Biochemist: The target is a phosphoribosyltransferase domain-containing protein from Acetoanaerobium.

Target sequence: MSCGAACDEDFCEACAEETKLKSPIDRTYACTVYDGVMETMIHGFKYSSKTYLANEFSDILKDKYKSLKLEMDYITTIPSTKKRIQKRGYNHTELLASQLSKKLHLPYIKPLIKIKETKPLASLNPLERFLEINGAFQIDEKTLNLDYKSILLIDDILTTGTTAVEVARALKETYPECKIYLLVLATAKK

Starting minibinder: MTRVNKIAKELIPASKRISKKLGLSKKQEEGLIDAMYFMVLFYQYNEAKGKDTLSEPVKRYKRRYLRKLAKANGVPEKDADESTEEVLNVFR

This is the structural model for those sequences.
Amino acid sequence: MSCGAACDEDFCEACAEETKLKSPIDRTYACTVYDGVMETMIHGFKYSSKTYLANEFSDILKDKYKSLKLEMDYITTIPSTKKRIQKRGYNHTELLASQLSKKLHLPYIKPLIKIKETKPLASLNPLERFLEINGAFQIDEKTLNLDYKSILLIDDILTTGTTAVEVARALKETYPECKIYLLVLATAKK
Amino acid sequence: MTRVNKIAKELIPASKRISKKLGLSKKQEEGLIDAMYFMVLFYQYNEAKGKDTLSEPVKRYKRRYLRKLAKANGVPEKDADESTEEVLNVFR
């Protein structure tokens, strides 16, 4: 998967050179492979209120950011709905992004809101995921102009990247000249 | 329902029909669905920019891809070509 679906460009045969598919996500980076240990830790952070893991995970993200010698203007994350925050008591990727913002001294911004409750995507194929997530995000009424700015988008796990792609697409509808760099803790391998 | 969402919705049952017709393994079917998903993203991006979403390079690529799958499974090339036309019709 390559064409802005947050896949590794080296491995996406469906995007043969002749079609030149353009992704709304300019680059994607992962800190590690999503294995049994990492899966357990992320699950605890995501579903079991182990929010103290935010410090360790943000350090992992910081170290990767520094090793890549990235120079970003802003940090953001994938917004959650109000219902999801109410059920869980927090937005785990927002904790990661805000901690990373402090450690890197980069502004944390929230340019989007999620306007649609979505089903869990884990059991859905990519077409089903597209149908579920397409149109789920909307620009907030904020006046910050993101054109020609580089935005570091933070997420915990990269699977198909469908949600991150839709976030990026929504941003670029309003700010077509922004650059979007996805940084995740772990990527799922087949 | 937006045009792109209608396309994605139609491709889901089309993927099952093509998988059965070409005798696809589970892994081959997953690859087909990934390829269809990339066609949806390609459509969405190019439609937003007013560009042609069914260029000849894209059509040629899909024809070659499905012929490769059909050959691997001992299925006639005609069935691959019919399957390609089914996919392209969804985007027309």

Structural biologist: All structures and outcomes here are computed predictions, with no experimental confirmation.

Biochemist: What happens with F to W at position 38 and L to W at position 41, in the binder's second helix?

Structural biologist: The variant ranks lower, so the starting design stays. F38 originally rests against target C3 and C15, and L41 against target F130. With both tryptophans, no reliable binding pose emerges. Added bulk may be responsible, at either position.

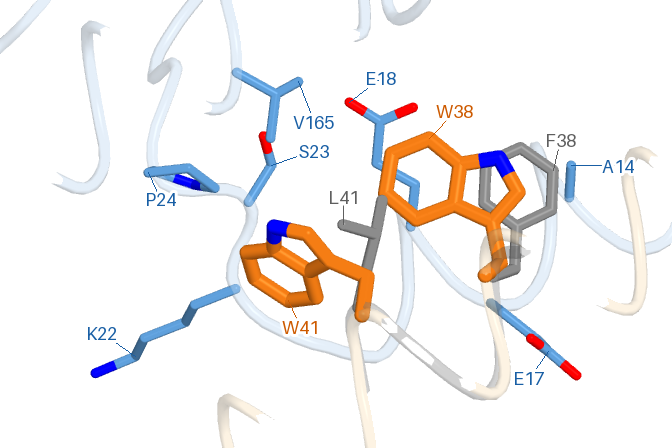
F to W at 38 and L to W at 41 (old side chains gray, new orange), with target residues including E18 and V165 in blue. In every panel, a dashed line is a polar contact in that particular model; only those that persist from model to model count as bonds in the text.

Biochemist: And V to A at position 40 with Y to F at position 45?

Structural biologist: That pair underperforms in silico. Binder V40 touches target F130, and binder Y45 meets target K22. Trimming the valine and removing the hydroxyl leaves the placement uncertain, and I can't separate their effects.

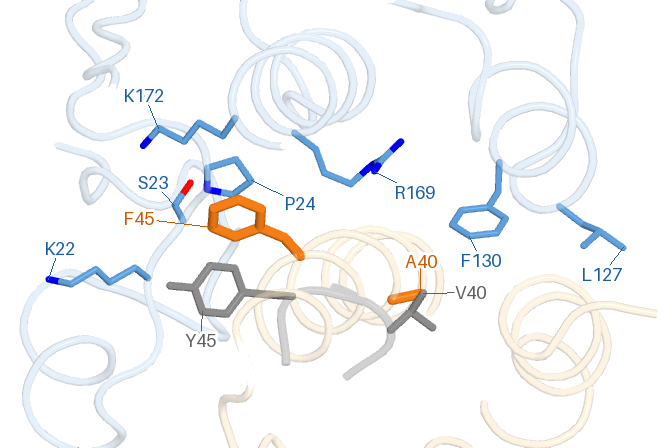
V to A at 40 and Y to F at 45, with target K22 and F130.

Biochemist: What about Q to I at position 44 with R to S at position 60?

Structural biologist: It ranks lower, without a convincing pose. Binder Q44 lies against target F130 and R169 and hydrogen bonds to target N134, which isoleucine's side chain cannot do. Binder R60 has no stable contact, so I suspect position 44.

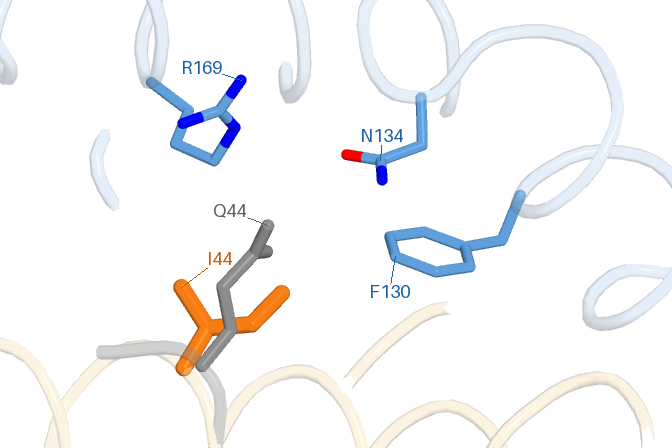
Q to I at 44, with target F130, N134 and R169.

Biochemist: And Q to M at position 44 alone?

Structural biologist: This is predicted to impair binding, and the pose is again uncertain. Methionine has roughly glutamine's reach but lacks its amide, suggesting that the bond to target N134 matters.

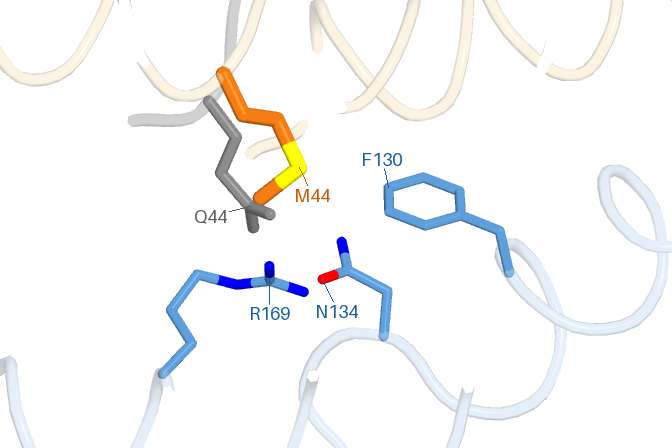
Q to M at 44, with target F130, N134 and R169.

Biochemist: How does V to I at position 40 fare with P to S at position 57?

Structural biologist: It underperforms in silico, with no dependable placement. Isoleucine might crowd target F130, where valine fits. Binder P57 has no persistent contact, but replacing a rigid proline could alter the third helix.

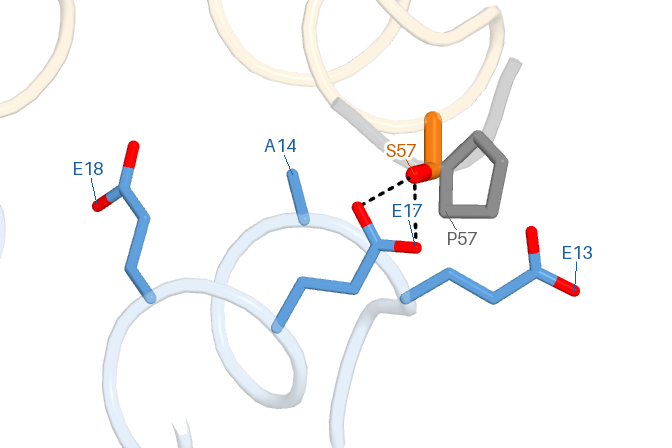
P to S at 57, with target E13, A14, E17 and E18.

Biochemist: The next round is F to N at position 42.

Structural biologist: It ranks higher and becomes the current lead. Phenylalanine sits against target L21, whereas asparagine only grazes target T19 and L21 in a shifted pose. A smaller, polar residue may let the second helix settle differently, though these faint contacts don't explain the gain.

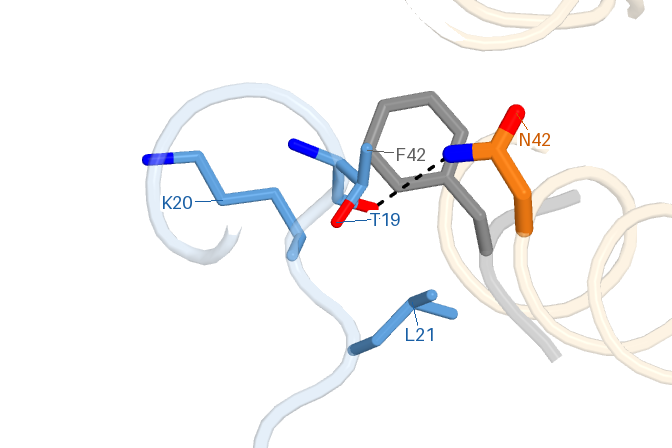
F to N at 42, with target T19, K20 and L21.

Biochemist: What does A to M at position 8 do, in the first helix?

Structural biologist: It ranks far lower than the current lead. Alanine nestles against target F130 and L131, and with methionine no reliable pose remains. There is probably room for only a small side chain.

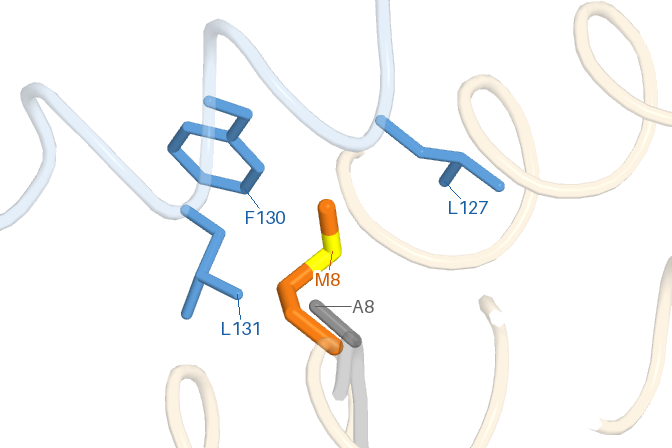
A to M at 8, with target L127, F130 and L131.

Biochemist: And R to L at position 60 with R to E at position 64, in the third helix?

Structural biologist: The ranking is about level, so neither is kept. The pose moves, but neither position engages the target consistently before or after, which may be why the charge change is tolerated.

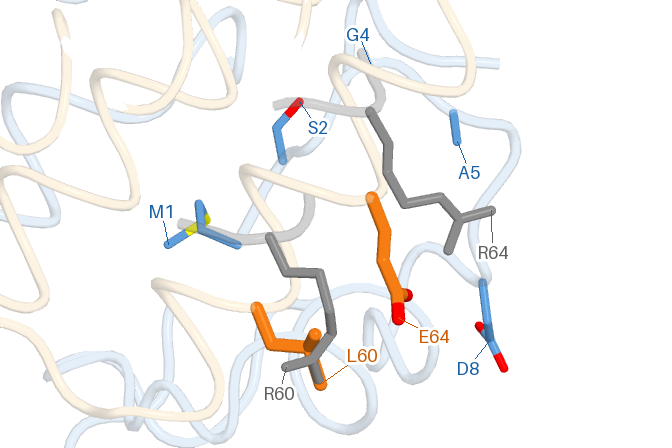
R to L at 60 and R to E at 64, with target M1, S2 and D8.

Biochemist: What about Y to E at position 61?

Structural biologist: It performs much like the current lead and isn't adopted. Tyrosine has no lasting contact in that lead, while glutamate touches target T19. As the pose shifts, binder Y45 and P57 meet target K22 and C15 respectively, and binder S55 hydrogen bonds to target E18. Extra contacts need not raise the ranking.

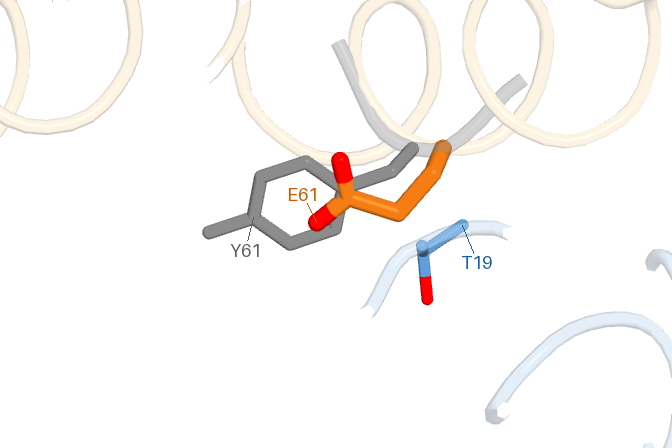
Y to E at 61, with target T19 and the old binder overlaid on the new pose.

Biochemist: And R to K at position 60?

Structural biologist: Predicted binding is essentially unchanged, and arginine stays. Both side chains are positive, and neither holds a contact with the target.

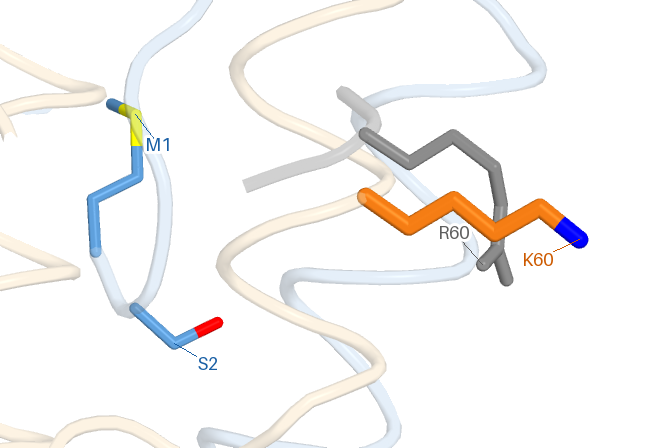
R to K at 60, with target M1 and S2.

Biochemist: Next come M to L at position 36 and L to V at position 41.

Structural biologist: Together they are predicted to improve binding greatly, and both join N42 in the current lead. Binder M36 presses on target L127, which L36 only brushes. Position 41 moves from target F130 to target S23 and V165. In the shifted pose, binder Y37 gains target L127, T160 and T162, while binder F38 leaves target L21. Shorter hydrophobic side chains may seat the second helix better, but neither replacement can take sole credit.

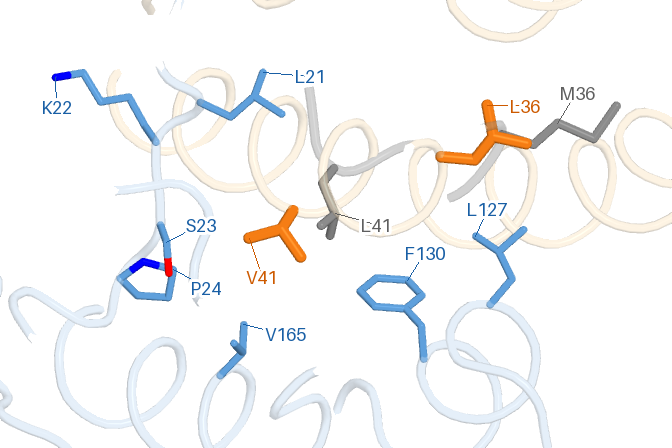
M to L at 36 and L to V at 41, with target S23, L127, F130 and V165.

Biochemist: What follows from I to L at position 12 with Y to F at position 45?

Structural biologist: The design ranks far lower. Position 12 still touches target L127 and E128, and position 45 still covers target K22, S23 and P24. Elsewhere, binder Y37 loses target T160, and binder N42 loses target L21. Altered branching or the missing hydroxyl may disturb the wider fit.

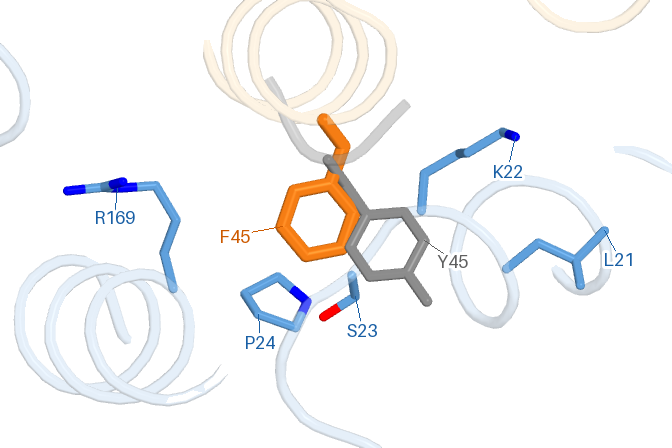
Y to F at 45, with target K22, S23 and P24.

Biochemist: And L to R at position 11 with Y to D at position 61?

Structural biologist: They underperform badly in silico, leaving no trustworthy pose. In the current lead, L11 lies against target L127, and Y61 now rests on target C15 and T19. Putting charge at these packing sites could be costly. Glutamate at 61 is tolerated in the earlier lead, which tentatively points to position 11, although the pose there differs.

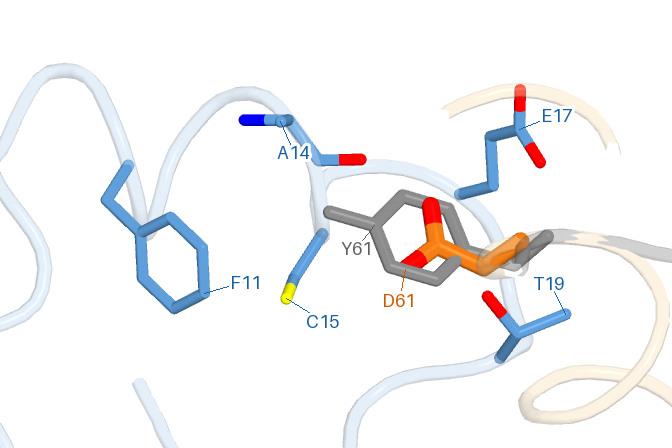
Y to D at 61, with target C15 and T19 and the variant overlaid on the earlier design's pose.

Biochemist: How about Q to N at position 44 with Y to H at position 45?

Structural biologist: This round ranks far lower. Binder N44 keeps target F130 and the bond to target N134 but loses target R169. The smaller histidine ring retains target S23 and P24 but not K22. Binder Y37 also loses target L127, and binder N42 loses the hydrogen bond it makes in the current lead to the backbone of target K22.

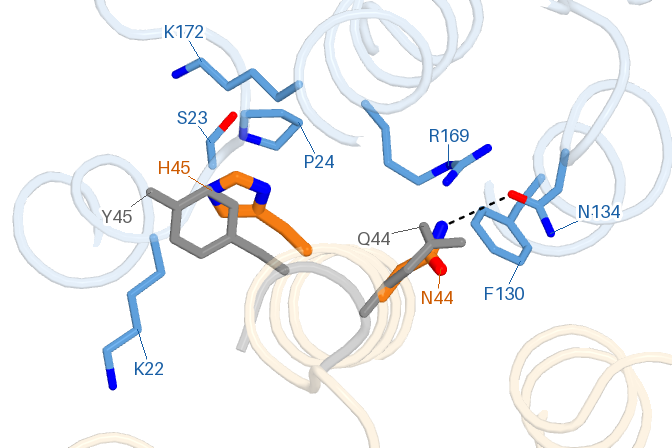
Q to N at 44 and Y to H at 45, with target K22, N134 and R169.

Biochemist: And Q to N at position 44 by itself?

Structural biologist: It ranks lower, though less severely, suggesting that histidine adds to the previous loss. The shorter amide again bonds to target N134 but misses target R169, so reach seems to matter too. The pose shifts, separating binder V41 from target S23 and breaking binder N42's bond to target K22. New contacts, including a salt bridge from binder K62 to target E18, don't compensate.

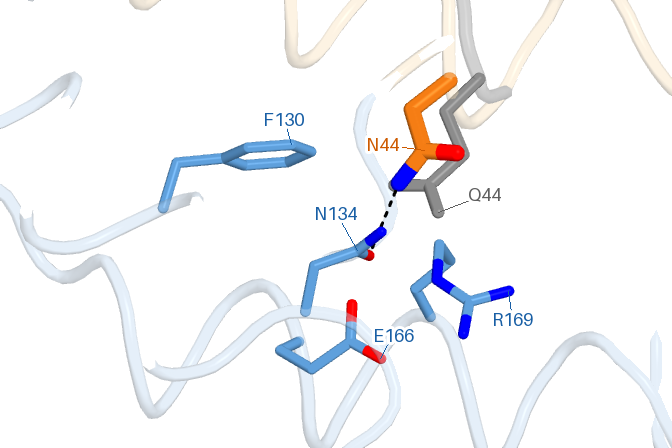
Q to N at 44, with target F130, N134 and R169.

Biochemist: What about K to R at position 9 with V to P at position 41?

Structural biologist: The pair is predicted to impair binding sharply. Position 9 keeps target L131, but position 41 trades target S23 and V165 for L21. In the altered pose, binder I33 loses target P126 and binder Y37 loses target F130 and T160, while binder F38 and N42 gain target E18. Proline lacks a backbone hydrogen bond donor and may distort the helix, though its effect isn't isolated.

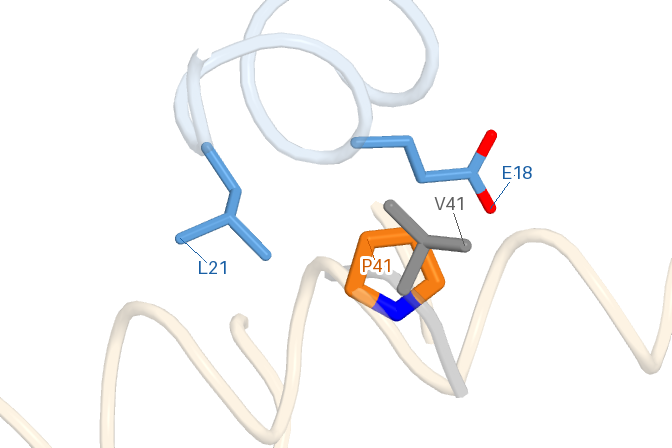
V to P at 41, with target E18 and L21 and the old binder overlaid on the new pose.

Biochemist: And K to Q at position 49?

Structural biologist: It ranks about the same and isn't carried forward. Neither side chain steadily touches the target, and a new contact between binder N46 and target K22 brings no evident benefit.

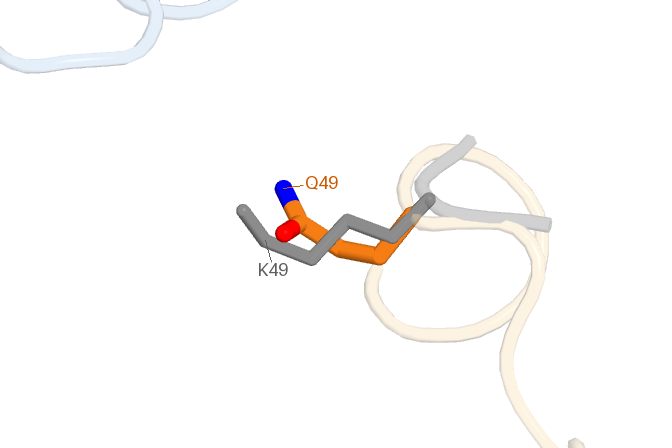
K to Q at 49, with no target residue close enough to draw.

Biochemist: Which design ranks highest overall?

Structural biologist: The one combining F to N at position 42, M to L at position 36 and L to V at position 41. It far outperforms the start in silico, with a confidently predicted interface.

Its sequence: MTRVNKIAKELIPASKRISKKLGLSKKQEEGLIDALYFMVVNYQYNEAKGKDTLSEPVKRYKRRYLRKLAKANGVPEKDADESTEEVLNVFR

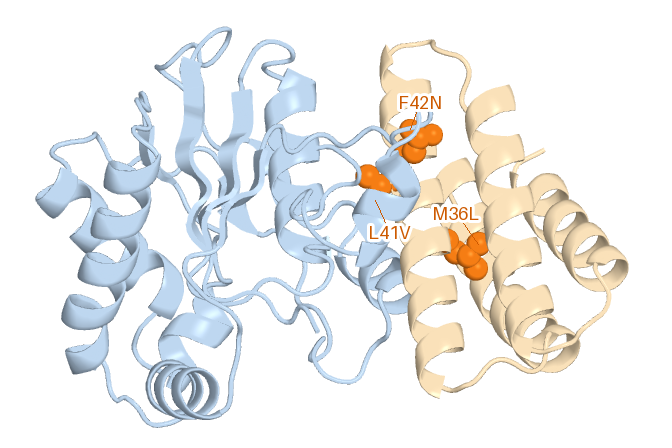
The final complex, with the target pale blue, the binder pale orange and the replaced side chains as orange spheres.

Biochemist: So what does this target want from a binder?

Structural biologist: The predictions favor hydrophobic cover over target P126, L127, F130 and L131. The binder supplies it through aliphatic V4, L11, I12, I33 and V40, a small A8, and aromatic Y37, which also reaches target T160 and T162. Compact V41, paired with L36, is favored beside target S23 and V165.

Amides supply the hydrogen bonds: binder N5 and Q44 to target N134, and binder N42 to the backbone of target K22. Binder position 44 appears to need both glutamine's length and its polarity. Tyrosine remains the choice at binder position 45, over target K22 to P24, though its replacements all come in pairs.

The predictions disfavor bulk at binder position 8 and a shorter or nonpolar side chain at 44. Less certainly, they argue against charge at 11, resizing 40, and tryptophan or proline at 41. The replacements at binder positions 49, 60 and 64 offer no predicted gain.